# Sequence variants of a nanobody against an ATP-binding protein

The surface that this nanobody covers at the outset is one face of a helix on its target, an ATP-binding protein, together with the target's C-terminal tail. The binder's CDR1 and CDR2 loops meet the end of the helix, while CDR3 touches both helix and tail.

Target sequence: MDIRIGITQSPRELSFESSQSPDEVEKTVSDALATGSGHLSLKDSKGNLYLVPVSGLAYVEIGKEENRRIGFVG

Starting nanobody: QVQLVESGGGVVQPGRSLRLSCAASGFTGTKVNAGWYRQAPGKQRELVASIADRDGTTNYADSVKGRFTISRDNSKNTMYLQMNSLKPEDTAVYYCATLIYDPETYIFERHWGQGTQVTVSS

Co-folded model of the target and the binder:
């Protein structure tokens, strides 16, 4: 499953394969945002860890064919 | 629709206390957190304190730790900020805010109150 993370004020995406389900990724994003000053931590299918400050999130896109695109407003 | 109304602001002398209240209504979607932000003239709005909806975990800006306390009364749908030992640098407009998630659109949206002025001066 493909994960793509947009970073505010950057043209570059962070991209990797994940073994987590779309629901698991969504929950991980929600948990990270609940702290108000935390970071998003996701693992790829090889076990590599990716850390992104929540203040830098523009979007999180999940999947190849059915895009689930998590957005941030306000 | 979400509506947030702050109250309790005012003018006080340094060293005094104020308690801010935020009455909330009209929630749709899943509540993620709630918090207090402040904006002084010429500065960016900054997080003061937050409380996670799921487990009640709190977070505070370093400048207010030990002086301010965020709390909730769920029976009244009201959030509070107890501000003790106020300093002139605490002077700002204070906003309550809540973060809501809509699982059908996948959007996290922050909603804001109108703000209440706190002025700390001798």
């Amino acid at each position: 499953m493909d994960i793509r993370i947009g970073i505010t004020q950057s043209p570059r995406e962070l991209s990797f394969e994940s073994s987590q389900s779309p629901d698991e990724v969504e929950k991980t994003v929600s948990d990270a945002l609940a702290t108000g000053s935390g970071h998003l931590s996701l693992k790829d299918s090889k076990g590599n860890l990716y850390l992104v400050p929540v203040s830098g999130l523009a979007y999180v896109e999940i999947g190849k064919e059915e895009n689930r695109r998590i957005g941030f407003v306000g | 629709q979400v509506q947030l109304v702050e109250s309790g602001g005012g003018v006080v002398q340094p060293g005094r206390s104020l308690r801010l209240s935020c009455a909330a209504s009209g929630f749709t979607g899943t509540k993620v957190n709630a918090g207090w932000y402040r904006q002084a003239p010429g500065k960016q709005r900054e997080l003061v304190a937050s409380i996670a909806d799921r487990d009640g975990t709190t977070n505070y800006a370093d400048s207010v730790k030990g002086r301010f306390t965020i709390s909730r009364d769920n029976s009244k749908n009201t959030m509070y900020l107890q501000m003790n030992s106020l300093k002139p640098e605490d002077t700002a407009v204070y906003y309550c805010a809540t973060l809501i998630y809509d699982p059908e659109t996948y959007i996290f949206e922050r909603h804001w109150g109108q703000g209440t002025q706190v002025t700390v001066s001798s």

Every structure and binding outcome here comes from computation, with no experiment behind it. Residues are numbered sequentially along each chain, not by an antibody scheme. Each trial is compared with the parent sequence, meaning the best design so far.

1. Problem: The binder's Asn33, in CDR1, hydrogen-bonds to the backbone of target Leu33 and Ala34, while Arg110, in CDR3, pairs its backbone with target Val73 and touches Gly74. What follows from phenylalanine in place of Asn33 and leucine in place of Arg110? Solution: The variant is predicted to bind more weakly. In an altered pose, Phe33 rests on target Ser30, Leu33 and Ala34, and Leu110 meets target Leu33 and Leu57 while pairing with the Ala58 backbone. This trial cannot divide the blame between the replacements.

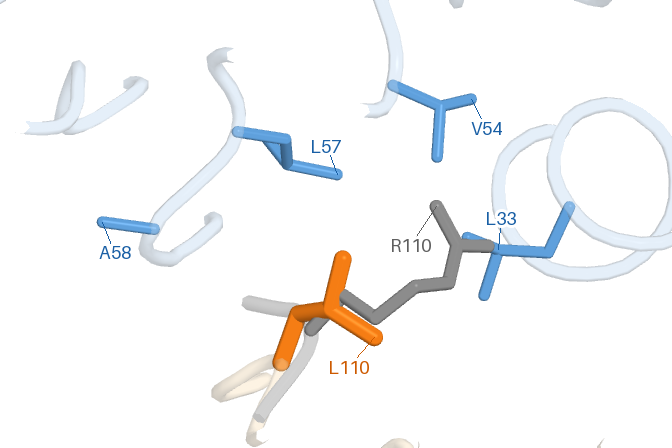
Leucine (orange) in place of Arg110 (gray), with the old binder laid onto the new pose and target Leu33, Val54, Leu57 and Ala58 in blue. Throughout, dashed lines are the polar contacts of just the one model drawn; only those that persist from model to model count as bonds in the text.

2. Problem: In CDR3, Tyr101 hydrogen-bonds to target Glu26, and Phe108 nestles among target Val29, Ser30, Leu33, Ile70 and Phe72. What about phenylalanine in place of Tyr101 together with tyrosine in place of Phe108? Solution: The predicted loss is large, and no reliable pose emerges. Removing a bonding hydroxyl at one site, or adding one to greasy surroundings at the other, could be responsible.

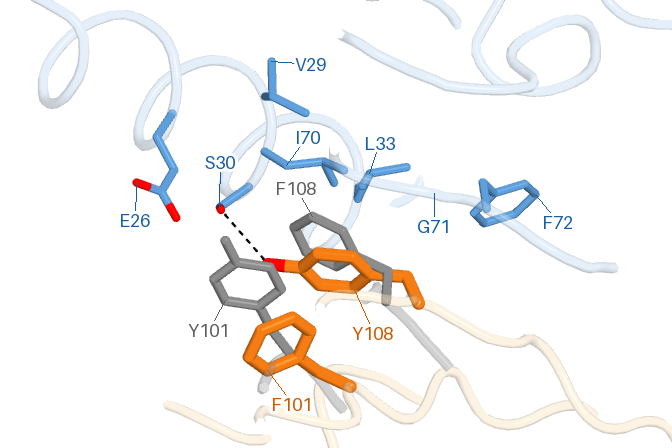
Phenylalanine in place of Tyr101 and tyrosine in place of Phe108, with target Glu26, Val29 and Leu33.

3. Problem: The binder's Phe108 touches both the target's helix and its tail. How does leucine in place of Phe108 fare? Solution: It underperforms badly in silico and cannot be placed with confidence. Hydrophobicity alone seems insufficient, perhaps because the site needs a broad, flat ring to fill it.

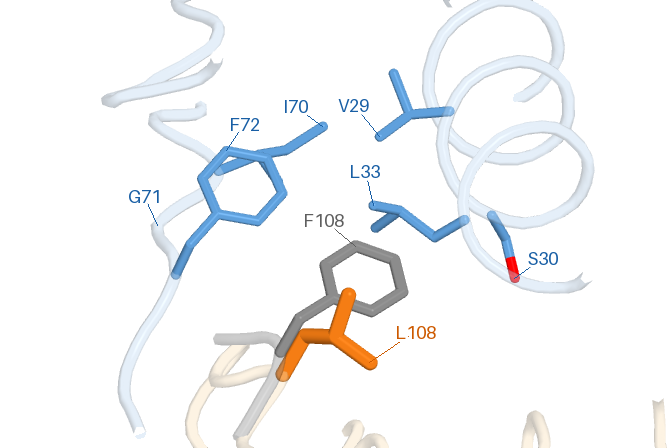
Leucine in place of Phe108, laid onto the earlier pose beside target Val29, Leu33, Ile70 and Phe72.

4. Problem: The binder's Asn33 bonds to the backbone of target Leu33 and Ala34, where the helix ends. What does tyrosine in place of Asn33 do? Solution: It is expected to reduce affinity sharply. There is no trustworthy pose to inspect, but a bulky aromatic ring may crowd the helix end.

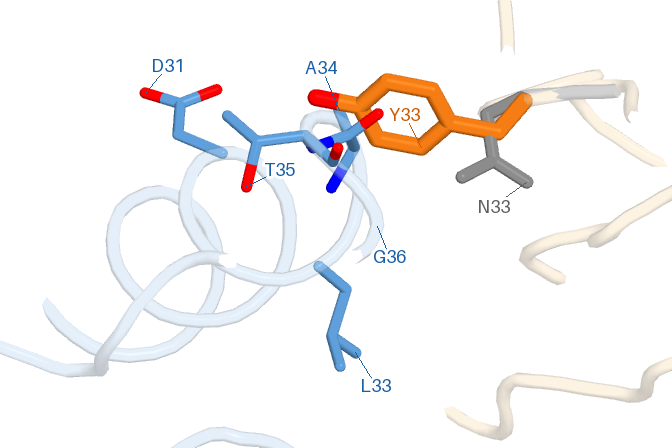
Tyrosine in place of Asn33, laid onto the earlier pose near target Leu33, Ala34 and Thr35.

5. Problem: Next door in CDR1, Val32 leans on target Ala34. What is the effect of isoleucine in place of Val32? Solution: The variant is predicted to bind more tightly and becomes the parent sequence. Ile32 touches the same alanine, so the contacts do not explain the result, though one extra carbon may give a snugger fit.

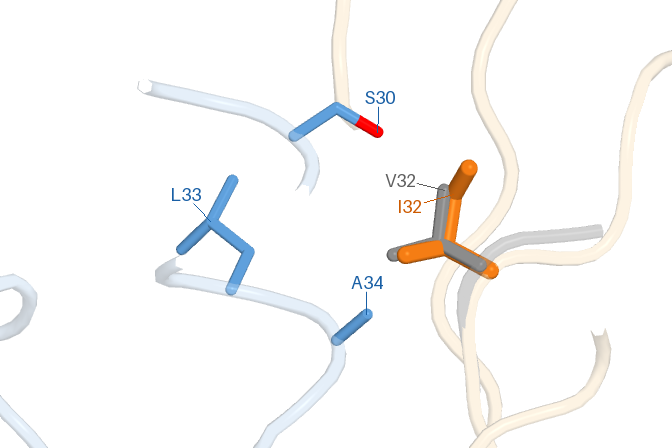
Isoleucine in place of Val32, with target Ser30, Leu33 and Ala34.

6. Problem: The binder's Arg110 holds target Val73 through a bond between backbones. What happens with leucine in place of Arg110, this time alone? Solution: The predicted effect is strongly negative, and the pose becomes uncertain. Leucine could make the same backbone bond, so that contact offers no explanation. Arginine's charge or reach may matter.

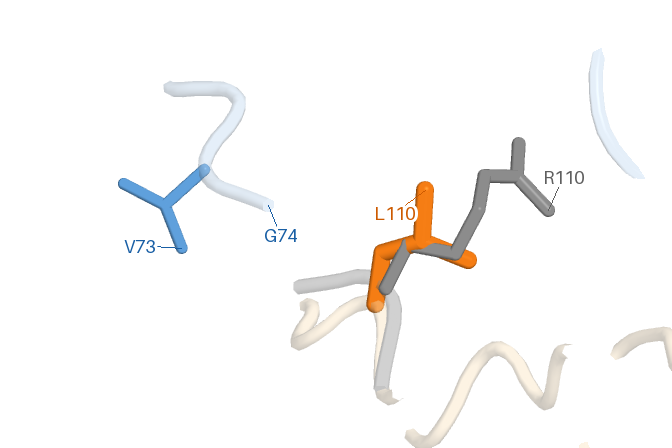
Leucine in place of Arg110, laid onto the earlier pose by target Val73 and Gly74.

7. Problem: Glu109, in CDR3, lies against target Val73. What comes of reversing its charge, with arginine in place of Glu109? Solution: There is a predicted gain, and the replacement is carried forward. Arg109 lies on target Tyr59, and CDR3 now follows that strand instead of the tail. The binder's Gln39 bonds to target Gln9, Ser50 bonds to the target's Thr35 backbone, and Phe108 reaches target Glu26, while Ile32 leaves target Ala34. Arginine often stacks well on aromatic rings, which may favor this arrangement.

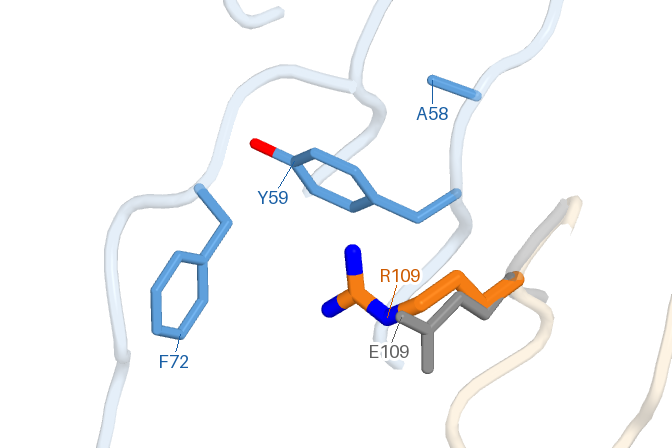
Arginine in place of Glu109, with the old binder laid onto the new pose near target Ala58, Tyr59 and Phe72.

8. Problem: Ile107, in CDR3, now rests on target Glu61. How does the design respond to phenylalanine in place of Ile107? Solution: It is predicted to bind far more weakly, with no dependable pose. Isoleucine branches close to the backbone and favors extended strands, so it may support a CDR3 shape that the larger ring disturbs.

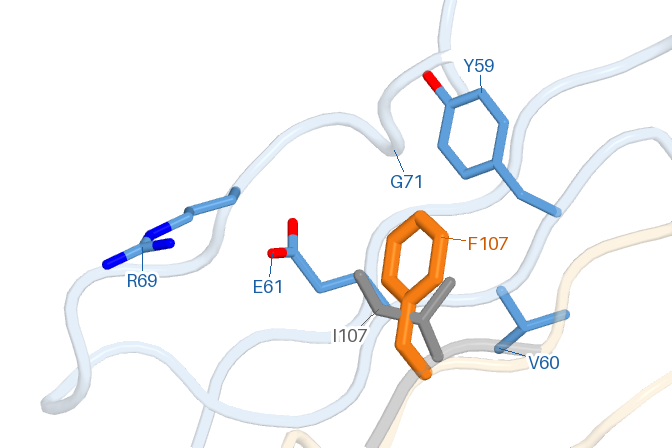
Phenylalanine in place of Ile107, with target Tyr59, Val60 and Glu61.

9. Problem: The binder's Arg109 covers target Tyr59. What should we expect from alanine in place of Arg109? Solution: A large predicted loss follows. The pose changes, and Ala109 only grazes target Val73. Since alanine also removes the original negative charge, arginine's advantage probably comes from something its own long, cationic side chain supplies.

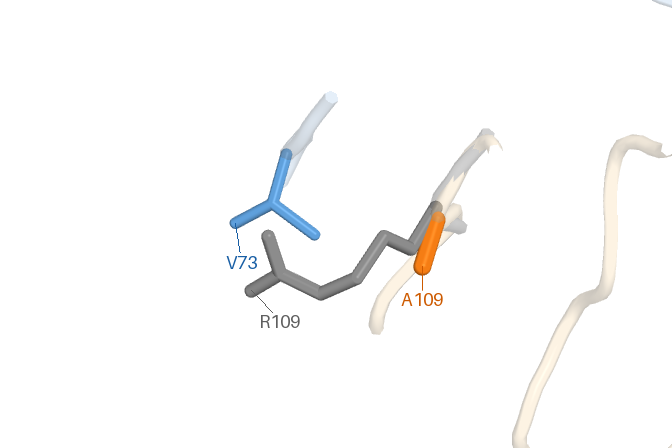
Alanine in place of Arg109, with the old binder laid onto the new pose beside target Val73.

10. Problem: In CDR3, Leu99 touches target Leu33, and Tyr106 lies on target Ile62, pairing with its backbone. What about tryptophan in place of Leu99 plus arginine in place of Tyr106? Solution: The pair outperforms the parent sequence in silico, and both are kept. Trp99 spans target Leu33, Leu57, Ala58 and Tyr59. Arg106 retains the Ile62 contacts, reaches target Pro22 and adds hydrogen bonds to the backbone of Ile62 and Gly63. The binder's Asn33 and Ala52 settle on target Ala34, while its framework loses bonds to target Gln9 and Ser55. Either wider packing or the new bonds could account for the result.

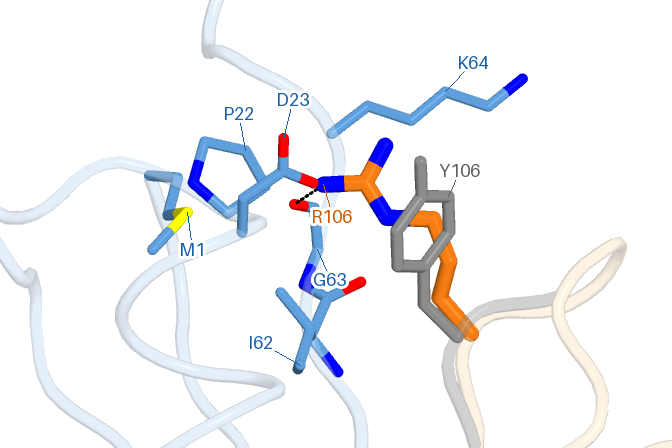
Arginine in place of Tyr106, with target Pro22, Ile62 and Gly63.

11. Problem: The binder's Phe108 now sits among target Glu26, Val29, Ser30, Leu33 and Val60. What does arginine in place of Phe108 bring? Solution: It is expected to reduce affinity greatly. Arg108 forms a salt bridge with Glu26 and keeps the Leu33 contact and the backbone bond to Val60, but gives up the other packing. The binder's Tyr101 and Arg106 lose packing too. A charge pair apparently cannot repay the cost of taking the ring from this largely hydrophobic site.

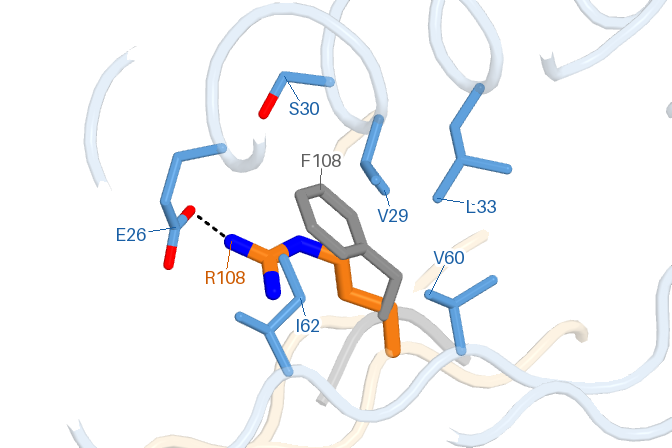
Arginine in place of Phe108, with target Glu26, Val29, Leu33 and Val60.

12. Problem: Ile32, in CDR1, now contacts target Leu33. How does glutamine in place of Ile32 compare? Solution: The predicted effect is negative. Gln32 still touches Leu33 and adds a hydrogen bond to target Ser30, but the binder's Asn33 stops packing against target Ala34, and Ser50 loses its bond to target Thr35. A nonpolar side chain may seat these loops better.

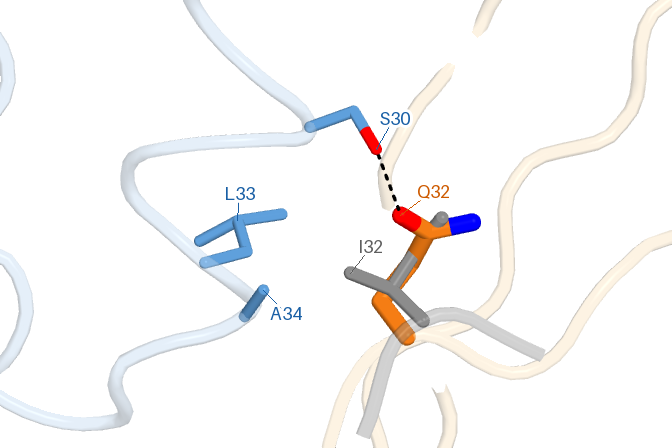
Glutamine in place of Ile32, with target Ser30, Leu33 and Ala34.

13. Problem: The binder's Trp99 stretches from target Leu33 to Leu57, Ala58 and Tyr59. What happens on restoring leucine in place of Trp99? Solution: Predicted binding is about the same, and the parent sequence keeps tryptophan. Leu99 touches only Leu33 and some contacts with target Ala34 and Gly63 lapse, but the framework bonds to target Gln9 and Ser55 return, perhaps in compensation. Because this variant retains Arg106, it points to arginine as the main source of the predicted gain in trial 10.

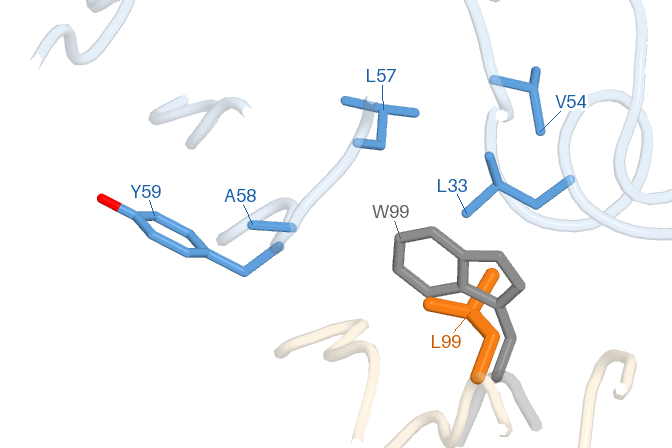
Leucine in place of Trp99, with target Leu33, Leu57, Ala58 and Tyr59.

14. Problem: Arg54, in CDR2, forms a salt bridge with target Asp31. What results from serine in place of Arg54? Solution: Expected affinity is essentially unchanged, and arginine stays. Ser54 has no lasting contact with the target, while the binder's Asn33 gains a bond to the target's Ala34 backbone. The salt bridge probably contributes little, as is common when water competes for the charges.

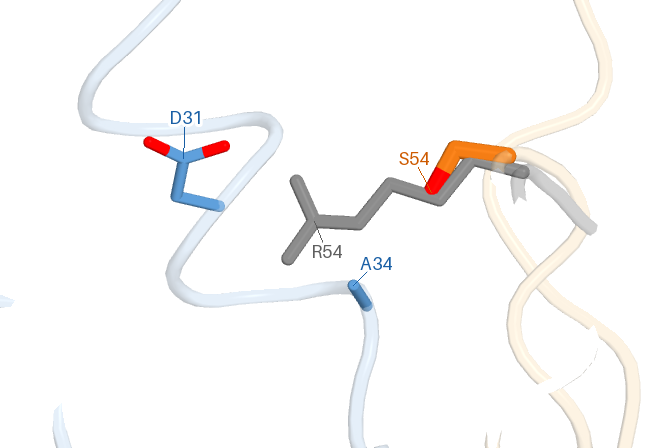
Serine in place of Arg54, with target Asp31 and Ala34.

15. Problem: Ser50, also in CDR2, hydrogen-bonds to the backbone of target Thr35. Where does methionine in place of Ser50 lead? Solution: The predicted effect is neutral, so the parent sequence stands. Met50 lies against target Thr35 and Gly36, and the binder's Asn33 loses its packing with target Ala34. The new contact may roughly offset what is given up.

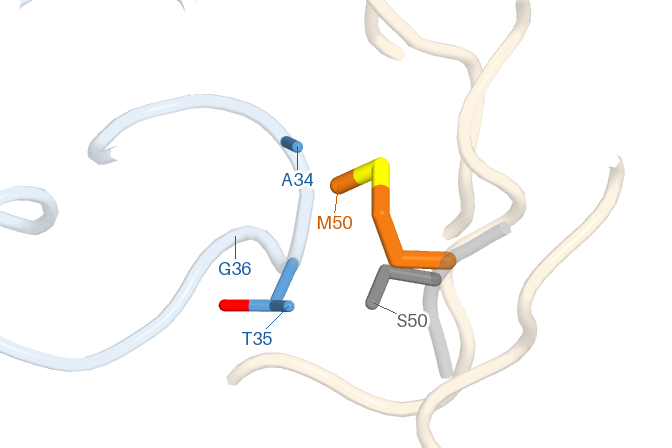
Methionine in place of Ser50, with target Ala34, Thr35 and Gly36.

16. Problem: The binder's Asn33 bonds to the backbone of target Leu33 and touches Ala34. What about leucine in place of Asn33? Solution: It performs about equally in silico and is not adopted. The new leucine meets target Ala34 and Gly36, and the binder's Ile32 regains Ala34, while Ser50 loses its bond to target Thr35. Asparagine's hydrogen bond thus seems replaceable, suggesting that bulk was the trouble with the aromatic rings, although those were tried in an earlier parent sequence.

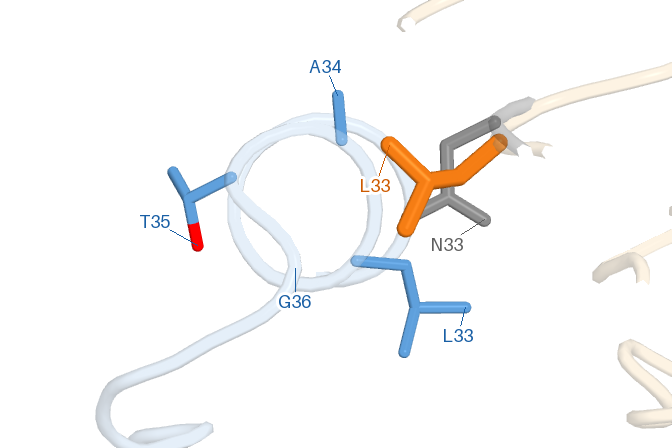
Leucine in place of the binder's Asn33, with target Leu33, Ala34, Thr35 and Gly36.

The best design overall comes from trial 10 and is predicted to bind far more tightly than the starting nanobody. It carries the replacements that give Ile32, Trp99, Arg106 and Arg109.

Final sequence: QVQLVESGGGVVQPGRSLRLSCAASGFTGTKINAGWYRQAPGKQRELVASIADRDGTTNYADSVKGRFTISRDNSKNTMYLQMNSLKPEDTAVYYCATWIYDPETRIFRRHWGQGTQVTVSS

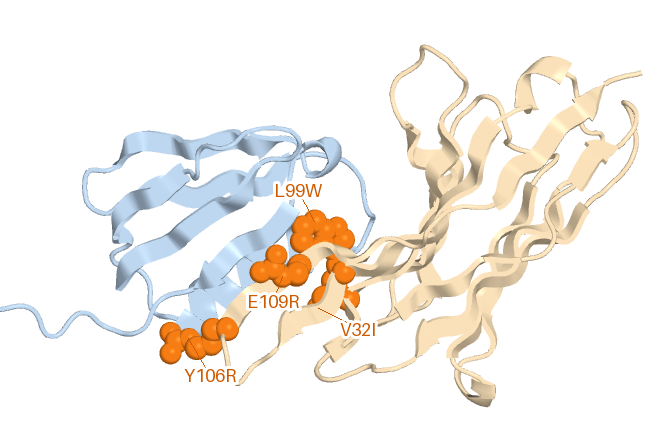
The final complex, with the target pale blue, the binder pale orange and side chains that differ from the start as orange spheres.

What, then, does this target want from a binder? The predictions favor a CDR3 that pairs its backbone with the target strand from Ala58 to Ile62 and sets Phe108 between that strand and the helix. Around this ring they favor Arg106 at the strand's end, branched Ile107 against target Glu61, and Arg109 over target Tyr59. They also favor keeping Arg110, which finally bonds to the backbone of target Val54 and Ala58, although it was varied only in parent sequences that held the tail. In CDR1, nonpolar Ile32 is preferred to valine or glutamine.

The predictions leave more freedom elsewhere in the binder, accepting leucine or tryptophan at 99, asparagine or leucine at 33, serine or methionine at 50, and arginine or serine at 54. They argue against tyrosine at 33, phenylalanine at 107, alanine at 109, leucine at 110, and giving up the ring at 108, even in exchange for a salt bridge.